# Tuning a helical minibinder against HdeB

The target was the acid stress chaperone HdeB from Nitrobacteraceae: MRMSKLIAAMLAASLLAWSQAAAEDKMVVDMSKMTCGELTKLGFQDFAGVTMWLSGYYNASVRNTTIDLYQFAQAAKTVKDFCATSPRATVMSAAERALGIKMPRARS

The starting binder had 77 residues: SELEEENKEVDERLLEYLKYLKEAMKSGRKSDEELTREFREAVEEIREEFPENEHAKEAIKFHAFLVRLALRQRRRQ

Here is the predicted structure of the unmutated complex.
Amino acid sequence: MRMSKLIAAMLAASLLAWSQAAAEDKMVVDMSKMTCGELTKLGFQDFAGVTMWLSGYYNASVRNTTIDLYQFAQAAKTVKDFCATSPRATVMSAAERALGIKMPRARS
Amino acid sequence: SELEEENKEVDERLLEYLKYLKEAMKSGRKSDEELTREFREAVEEIREEFPENEHAKEAIKFHAFLVRLALRQRRRQ
Repeated sequence: MRMSKLIAAMLAASLLAWSQAAAEDKMVVDMSKMTCGELTKLGFQDFAGVTMWLSGYYNASVRNTTIDLYQFAQAAKTVKDFCATSPRATVMSAAERALGIKMPRARS
Repeated sequence: SELEEENKEVDERLLEYLKYLKEAMKSGRKSDEELTREFREAVEEIREEFPENEHAKEAIKFHAFLVRLALRQRRRQ
């Protein structure tokens, strides 16, 4: 019994440390750093999540609350195709160049 | 390359279905069930023609997600 409680306490402390480090370092994502190489390797769920987020980020900057899902699909394909030829570019810069839009940027 | 041409054709077919869906939803003449069936038929043709194309498998899932989202929005109207 005494040994079981010590083992459980050591395991719990280790899990909390891993959890805290992972949350601080790995759970924060700077989307402005995502590369085209990363985008083109995504499966469906991640690709849909990233492209919808980028659409929302841009559309918020122009105060647009609507999405034409056909135009969205065309834009997502256009960016993915551009990205296939520029794997080290960021996805935000690829969207700007391929779609002719301005993505809002962080100041520093 | 032949794979790049297959991928382009798959994308064009799936995008053409979404264009059709947009137009059909404006007309209001087809039910959600009929539109869903037509999508599944288009997908089945792609799977039969390009059975080992990994891009097609992922593109189908992406377009299926958009079709489901569009049809949920229609029911709110």

The site on HdeB was mostly helical. Binder helix 3 lay on a hydrophobic patch formed by target Phe44, Phe47, Ala48 and Phe72. Helix 1 ran past target Tyr70, Ala73 and Gln74, with salt bridges to target Asp68 at one end and Lys77 at the other.

All structures and outcomes here were computed, and no affinity was measured. Each mutant was built on the best design so far, called the template, and compared with it.

## The salt bridges of helix 1

The first change was D11M. Binder Asp11 had packed against target Lys77 and formed a salt bridge with it, while sitting near the like charge of target Asp81. Predicted affinity fell far below the template's, and the mutant could not be placed reliably on the target. Methionine cannot pair with a lysine's charge, so the bridge was probably worth more than any relief from Asp81.

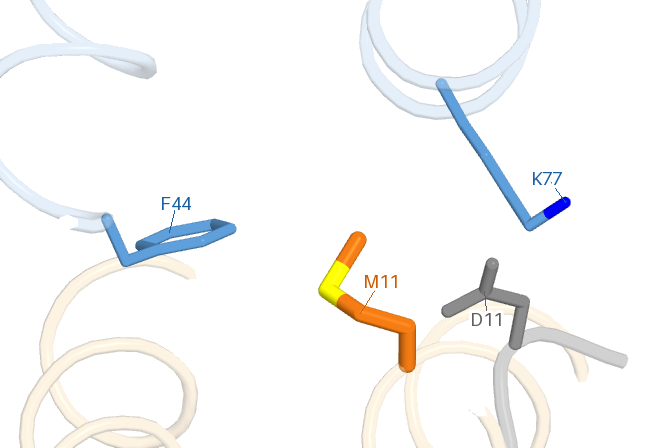
Binder D11M near target Phe44 and Lys77, with the old side chain gray, the new one orange and target residues blue. These views use one predicted model apiece and draw its polar contacts as dashes; the text follows the consensus of the predictions, so the two can differ.

K22D and F65E came together. Binder Lys22 had bridged to target Asp68 and rested on Tyr70, while binder Phe65 had touched target Phe44, Ala48 and Met52. This mutant was predicted to perform far worse than the template. Asp22 still touched Tyr70 but faced Asp68 with a like charge, Glu65 made no lasting contact, and the binder's Asp11 bridge was lost too. Charge repulsion and lost hydrophobic packing were both plausible causes, and could not be separated.

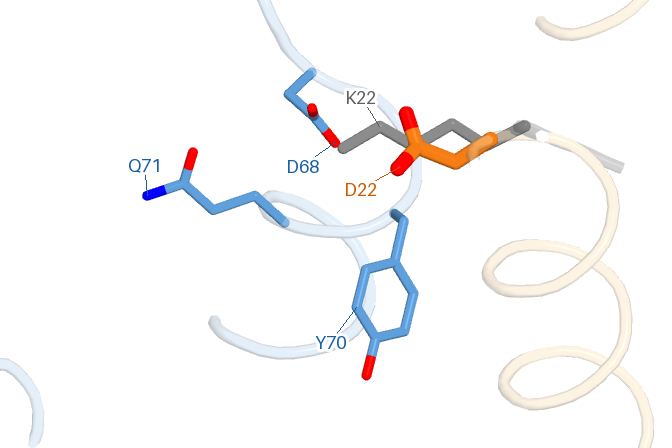
Binder K22D with target Asp68, Tyr70 and Gln71.

## Helix 3 and the Phe44 patch

Next came E58W with F65M. Binder Glu58 had only hydrogen-bonded to the backbone of target Phe44, and binder Phe65 lay against that same residue, Ala48 and Met52. Following these changes, the binder was predicted to bind more strongly, and it became the template.

Trp58 hydrogen-bonded to the backbone of target Leu42 and packed against Gly43, Phe44, Phe47 and Lys80. Met65 lay on target Phe44, Gln45 and Ala48, while binder Leu15 and Phe62 gave up some contacts. An indole offers a broad nonpolar face plus a hydrogen-bond donor, which seemed well suited to an aromatic patch beside a loop. Neither change was tried alone, though, so the gain belonged to the pair.

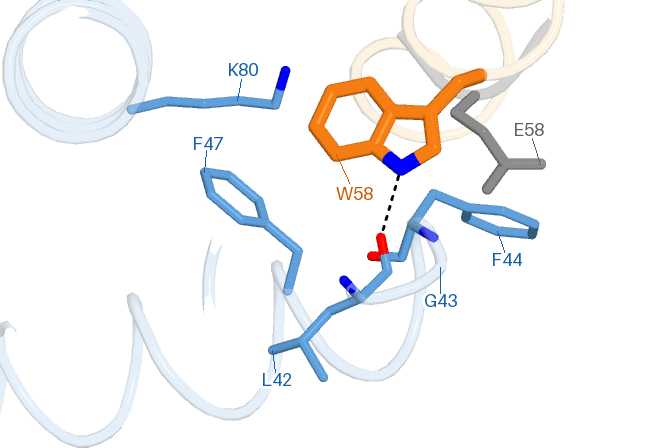
Binder E58W with target Leu42, Gly43, Phe44, Phe47 and Lys80.

K61E reversed the charge of binder Lys61, which had leaned on target Phe44. The modelled affinity stayed about level, and the template was kept. Glu61 also leaned on Phe44, and binder Phe62 regained contact with target Ala76. The contact at 61 probably used the carbon stem that lysine and glutamate share.

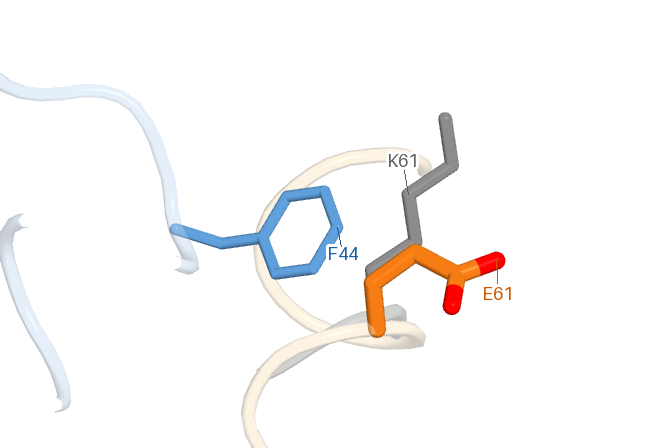
Binder K61E beside target Phe44.

L15Y was paired with W58M. Binder Leu15 had sat on target Ala73 and Gln74, and binder Trp58 had covered the stretch from target Leu42 to Phe47, plus Lys80. The mutant performed far worse in the prediction, with no dependable pose. Tyrosine may have been too bulky against the target helix, and methionine lacked the indole's ring and donor. Either could have been responsible.

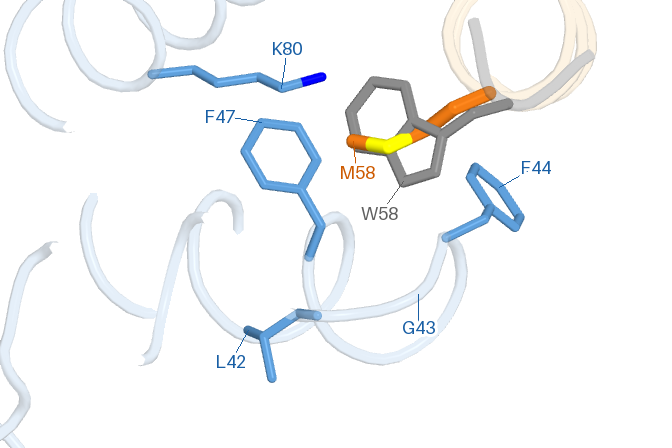
Binder W58M with target Leu42, Gly43, Phe44, Phe47 and Lys80.

## Helix 2 and the polar positions of helix 1

D32N altered binder Asp32 in helix 2, which had no persistent contact with HdeB. After the change, the binder was expected to bind about as strongly as before, and the template stayed. Asn32 made no lasting contact either, so this mild swap was probably too remote to matter.

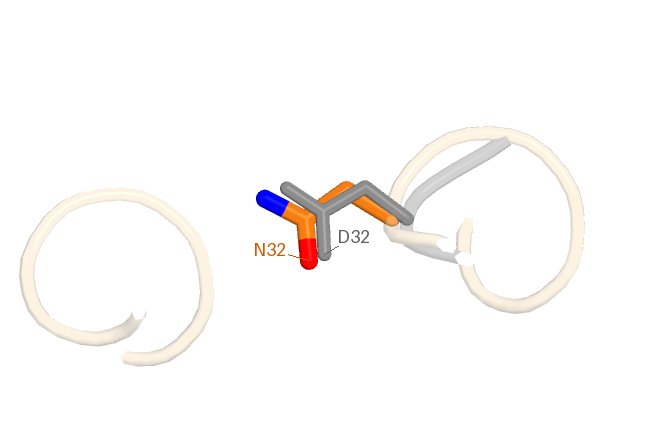
Binder D32N, with no target residue close enough to draw.

K19I replaced binder Lys19, which had packed against target Tyr70. Predicted affinity dropped sharply, and no trustworthy pose emerged. A lysine can lay its flexible chain along a ring while keeping its charge in water, and the shorter, branched isoleucine may have been unable to match that. A more hydrophobic residue was not automatically a better partner for tyrosine.

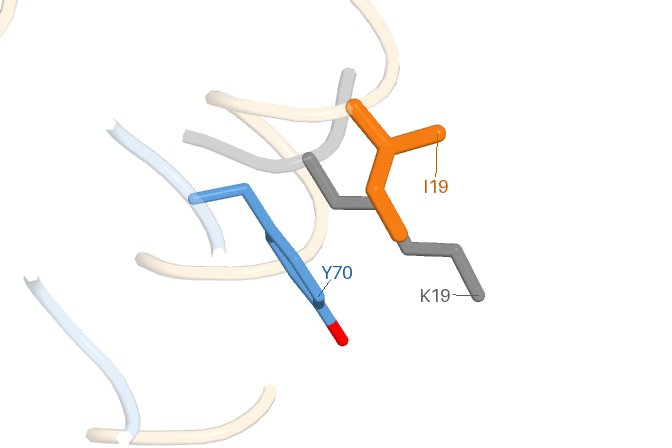
Binder K19I beside target Tyr70.

K8E reversed the charge of binder Lys8, which had made no stable contact with the target. This mutant was predicted to outperform the template and replaced it. Glu8 formed a salt bridge with target Lys77, joining binder Asp11 one helical turn away, and binder Phe62 picked up target Ala76. Glu8 also came near target Asp81, but giving Lys77 a second acidic partner apparently outweighed that repulsion.

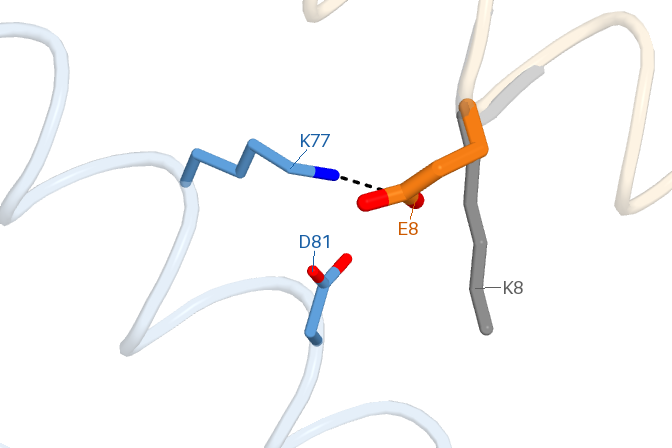
Binder K8E with target Lys77 and Asp81.

## The nonpolar contacts of helices 1 and 3

K61E was then tried on the template carrying Glu8, where binder Lys61 still rested on target Phe44. Modelled binding remained about as strong as before, and the change was not kept. Glu61 preserved the contact, again suggesting that the sign of the charge mattered little here.

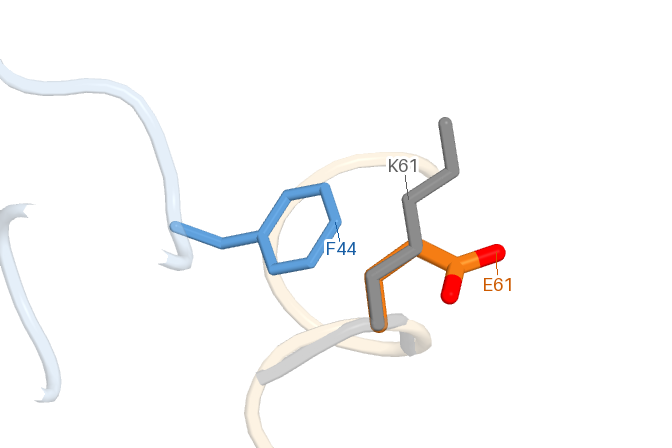
Binder K61E next to target Phe44.

L15Y was combined with L69V. Binder Leu15 by now touched target Tyr70, Ala73 and Gln74, and binder Leu69 touched the target's own Leu69. The computed affinity showed a large decline, and the complex had no convincing arrangement. Crowding by Tyr15 was again possible, but valine is also shorter than leucine and less comfortable in a helix, so the cause stayed open.

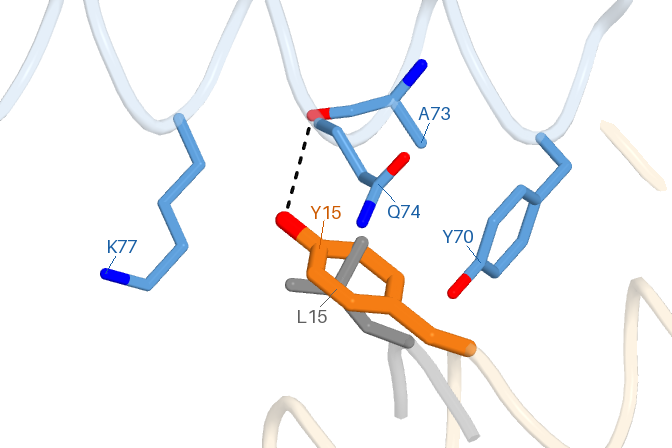
Binder L15Y with target Tyr70, Ala73, Gln74 and Lys77.

W58I on its own replaced binder Trp58, with its backbone hydrogen bond to target Leu42 and its packing on Gly43, Phe44, Phe47 and Lys80. The mutant was predicted to do far worse than the template and could not be positioned with confidence. Hydrophobicity alone was evidently not enough in this template. Isoleucine, like the methionine tried earlier, probably could neither span that surface nor replace the hydrogen bond.

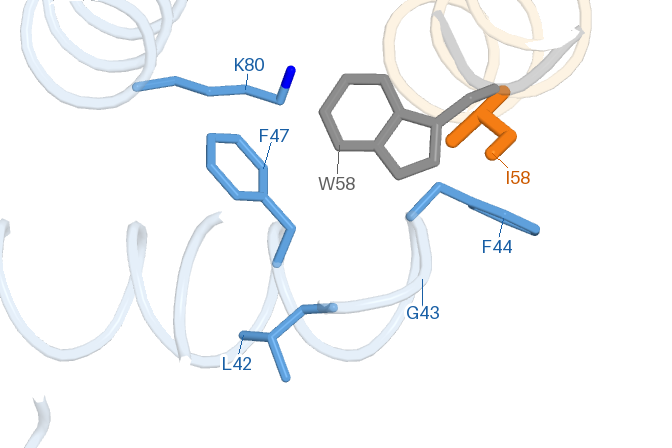
Binder W58I laid onto the earlier design's pose, with target Leu42, Gly43, Phe44, Phe47 and Lys80.

L69E put an acid in place of binder Leu69, whose only partner had been target Leu69. Following this change, the binder was expected to bind more strongly, and it became the template. Glu69 still packed on target Leu69 and gained no salt bridge or hydrogen bond, so the contacts did not explain the gain. Perhaps its stem kept the packing while its tip reached water.

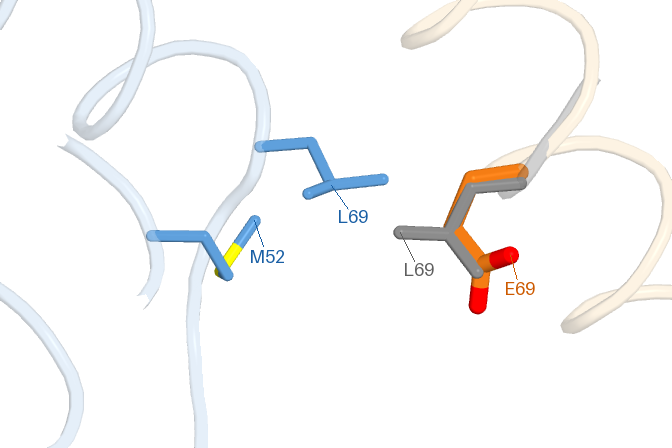
Binder L69E with target Met52 and Leu69.

## Around target Asp68, Tyr70 and the aromatic patch

K22R exchanged one base for another at binder Lys22, the partner of target Asp68 and Tyr70. Predicted affinity was essentially unchanged, so lysine stayed. Arg22 kept both the salt bridge and the packing on Tyr70, suggesting that either long, positive side chain could do the job.

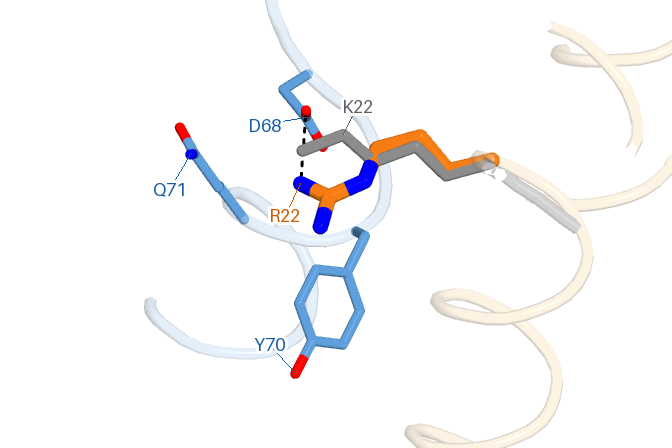
Binder K22R with target Asp68, Tyr70 and Gln71.

K22H was paired with W58I. Binder Lys22 had held target Asp68 and Tyr70, and binder Trp58 had lain across the Phe44 patch. In the model this mutant fared far worse than the template, without a credible pose. W58I had already produced such a loss alone, so the result said little about histidine.

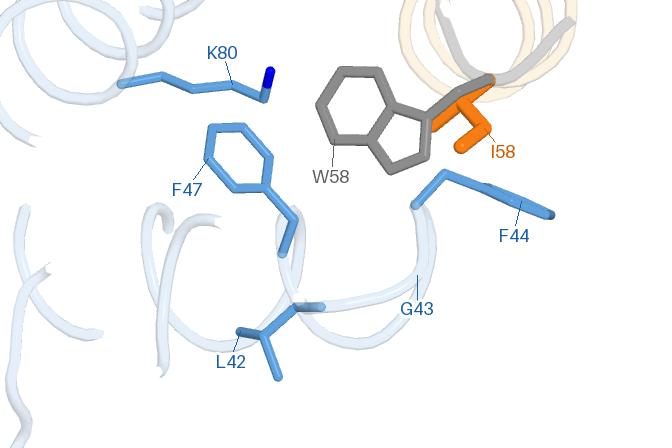
Binder W58I laid onto the earlier design's pose, among target Leu42, Gly43, Phe44, Phe47 and Lys80.

L18V and K61G shortened binder Leu18, which had touched target Tyr70, and binder Lys61, which had touched target Phe44. After these changes, predicted binding was much weaker. Val18 still reached Tyr70, but Gly61 only grazed Phe44. Glycine removed the stem that lysine and glutamate had both supplied, and both new residues favor a helix less than the old ones. Lost packing or looser helices could have contributed, with neither change isolated.

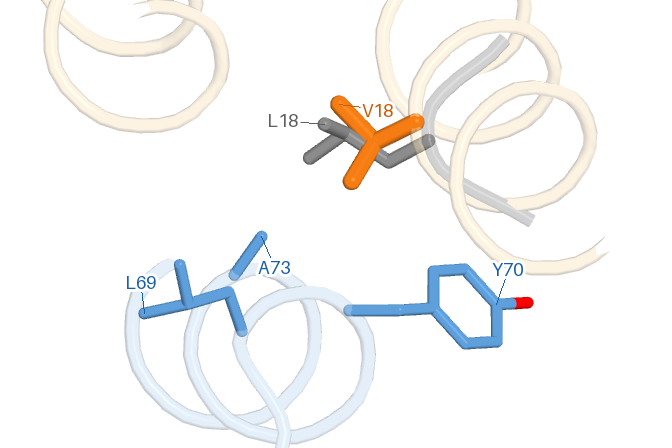
Binder L18V with target Leu69, Tyr70 and Ala73.

K22H then came with K61L, replacing the binder lysines that had met target Asp68 and Tyr70 on one side and Phe44 on the other. The computed affinity declined steeply, and no reliable pose was found. Histidine is shorter than lysine and mostly uncharged at neutral pH, so the Asp68 bridge may have been lost. Leu61 was never tested alone and could have shared the blame.

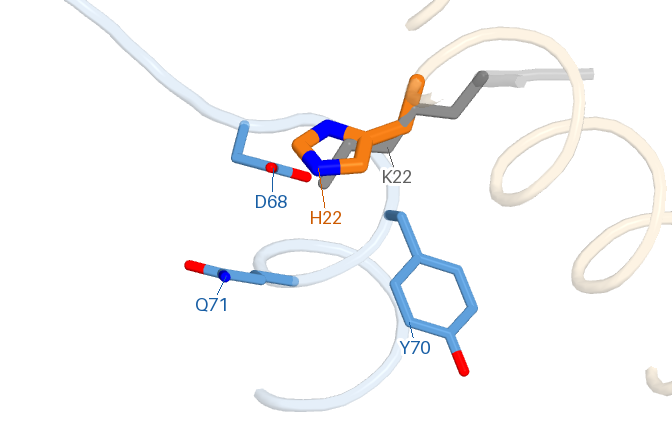
Binder K22H with target Asp68, Tyr70 and Gln71.

L15D and L18M altered neighboring turns of helix 1. Both binder leucines had packed on target Tyr70, and Leu15 also on Ala73 and Gln74. The mutant was modelled as performing far worse than the template, and its placement was uncertain. A short, charged aspartate on a largely nonpolar contact seemed the likelier problem, although Met18 could not be cleared.

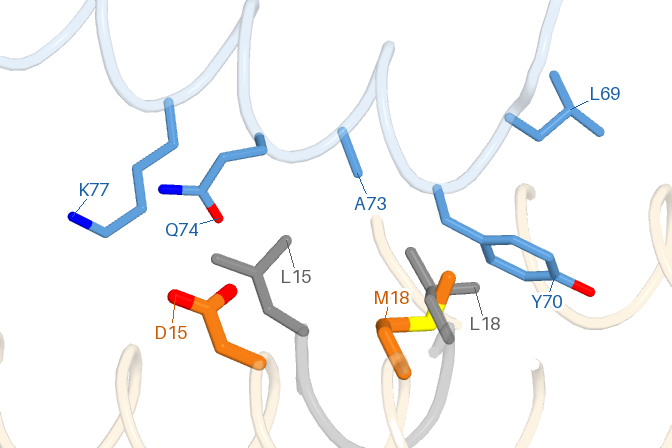
Binder L15D and L18M with target Leu69, Tyr70, Ala73, Gln74 and Lys77.

F62E replaced binder Phe62, which had nestled among target Phe47, Ala48, Phe72 and Ala76. Following this change, the binder was predicted to bind far more weakly, with no well-defined pose. It probably cost the aromatic packing and put a charge among nonpolar groups that could not compensate for it.

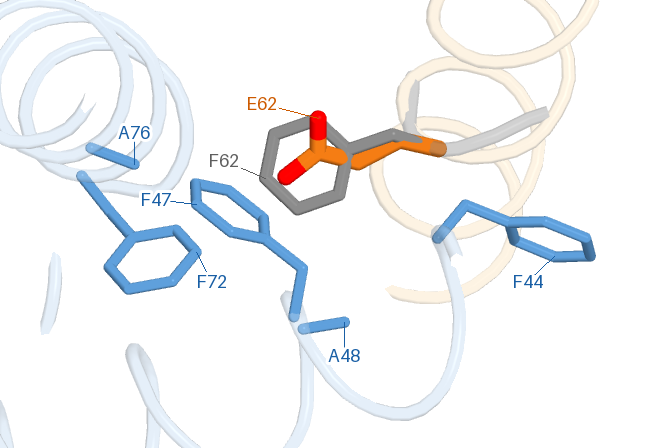
Binder F62E laid onto the earlier design's pose, with target Phe44, Phe47, Ala48, Phe72 and Ala76.

K22N put a short, neutral amide at binder Lys22, which had bridged to target Asp68 and lain on Tyr70. Predicted affinity fell well below the template's. Asn22 hydrogen-bonded to Asp68, but the salt bridge and Tyr70 packing were gone, and binder Phe62 lost target Ala76. Together with the tolerated arginine, this suggested that the position needed length and positive charge.

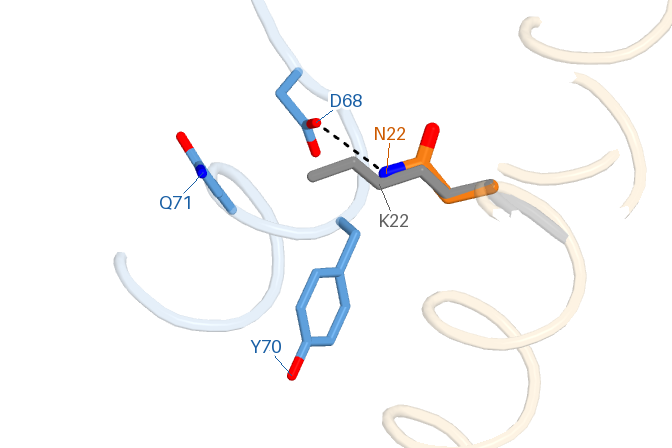
Binder K22N with target Asp68, Tyr70 and Gln71.

## The resulting design and what HdeB wanted

The best design carried K8E, E58W, F65M and L69E: SELEEENEEVDERLLEYLKYLKEAMKSGRKSDEELTREFREAVEEIREEFPENEHAKWAIKFHAMLVREALRQRRRQ

It was predicted to bind far better than the starting binder, with a confidently modelled interface.

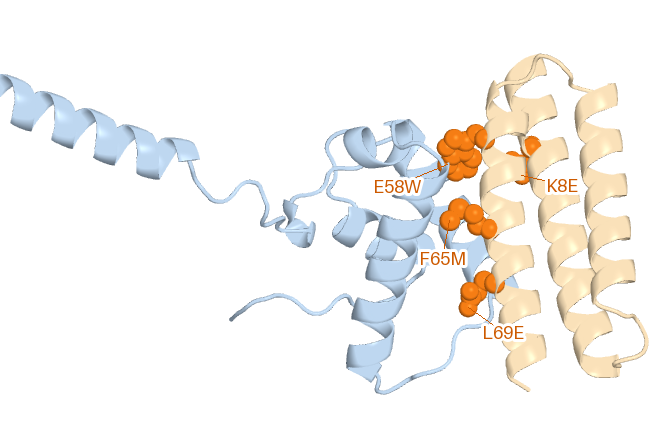
The whole final complex, with the target pale blue, the binder pale orange and the side chains that differ from the start as orange spheres.

On binder helix 1, the predictions favored complementary charges at both ends: acids at 8 and 11 for target Lys77, and lysine or arginine at 22 for target Asp68. Between them, Leu15, Leu18 and Lys19 covered target Tyr70 and its neighbors, though the evidence for the leucines came only from double mutants.

On binder helix 3, they favored Trp58 and Phe62 on the target's aromatic patch, supported by Met65 and the untested Leu66. Position 61 accepted lysine or glutamate against target Phe44, and glutamate was preferred to leucine at 69.

The predictions argued against methionine at binder position 11, isoleucine at 19 or 58, a short neutral residue at 22 and an acid at 62. Less certainly, they also disfavored tyrosine or aspartate at 15, glycine at 61 and an acid at 22 or 65.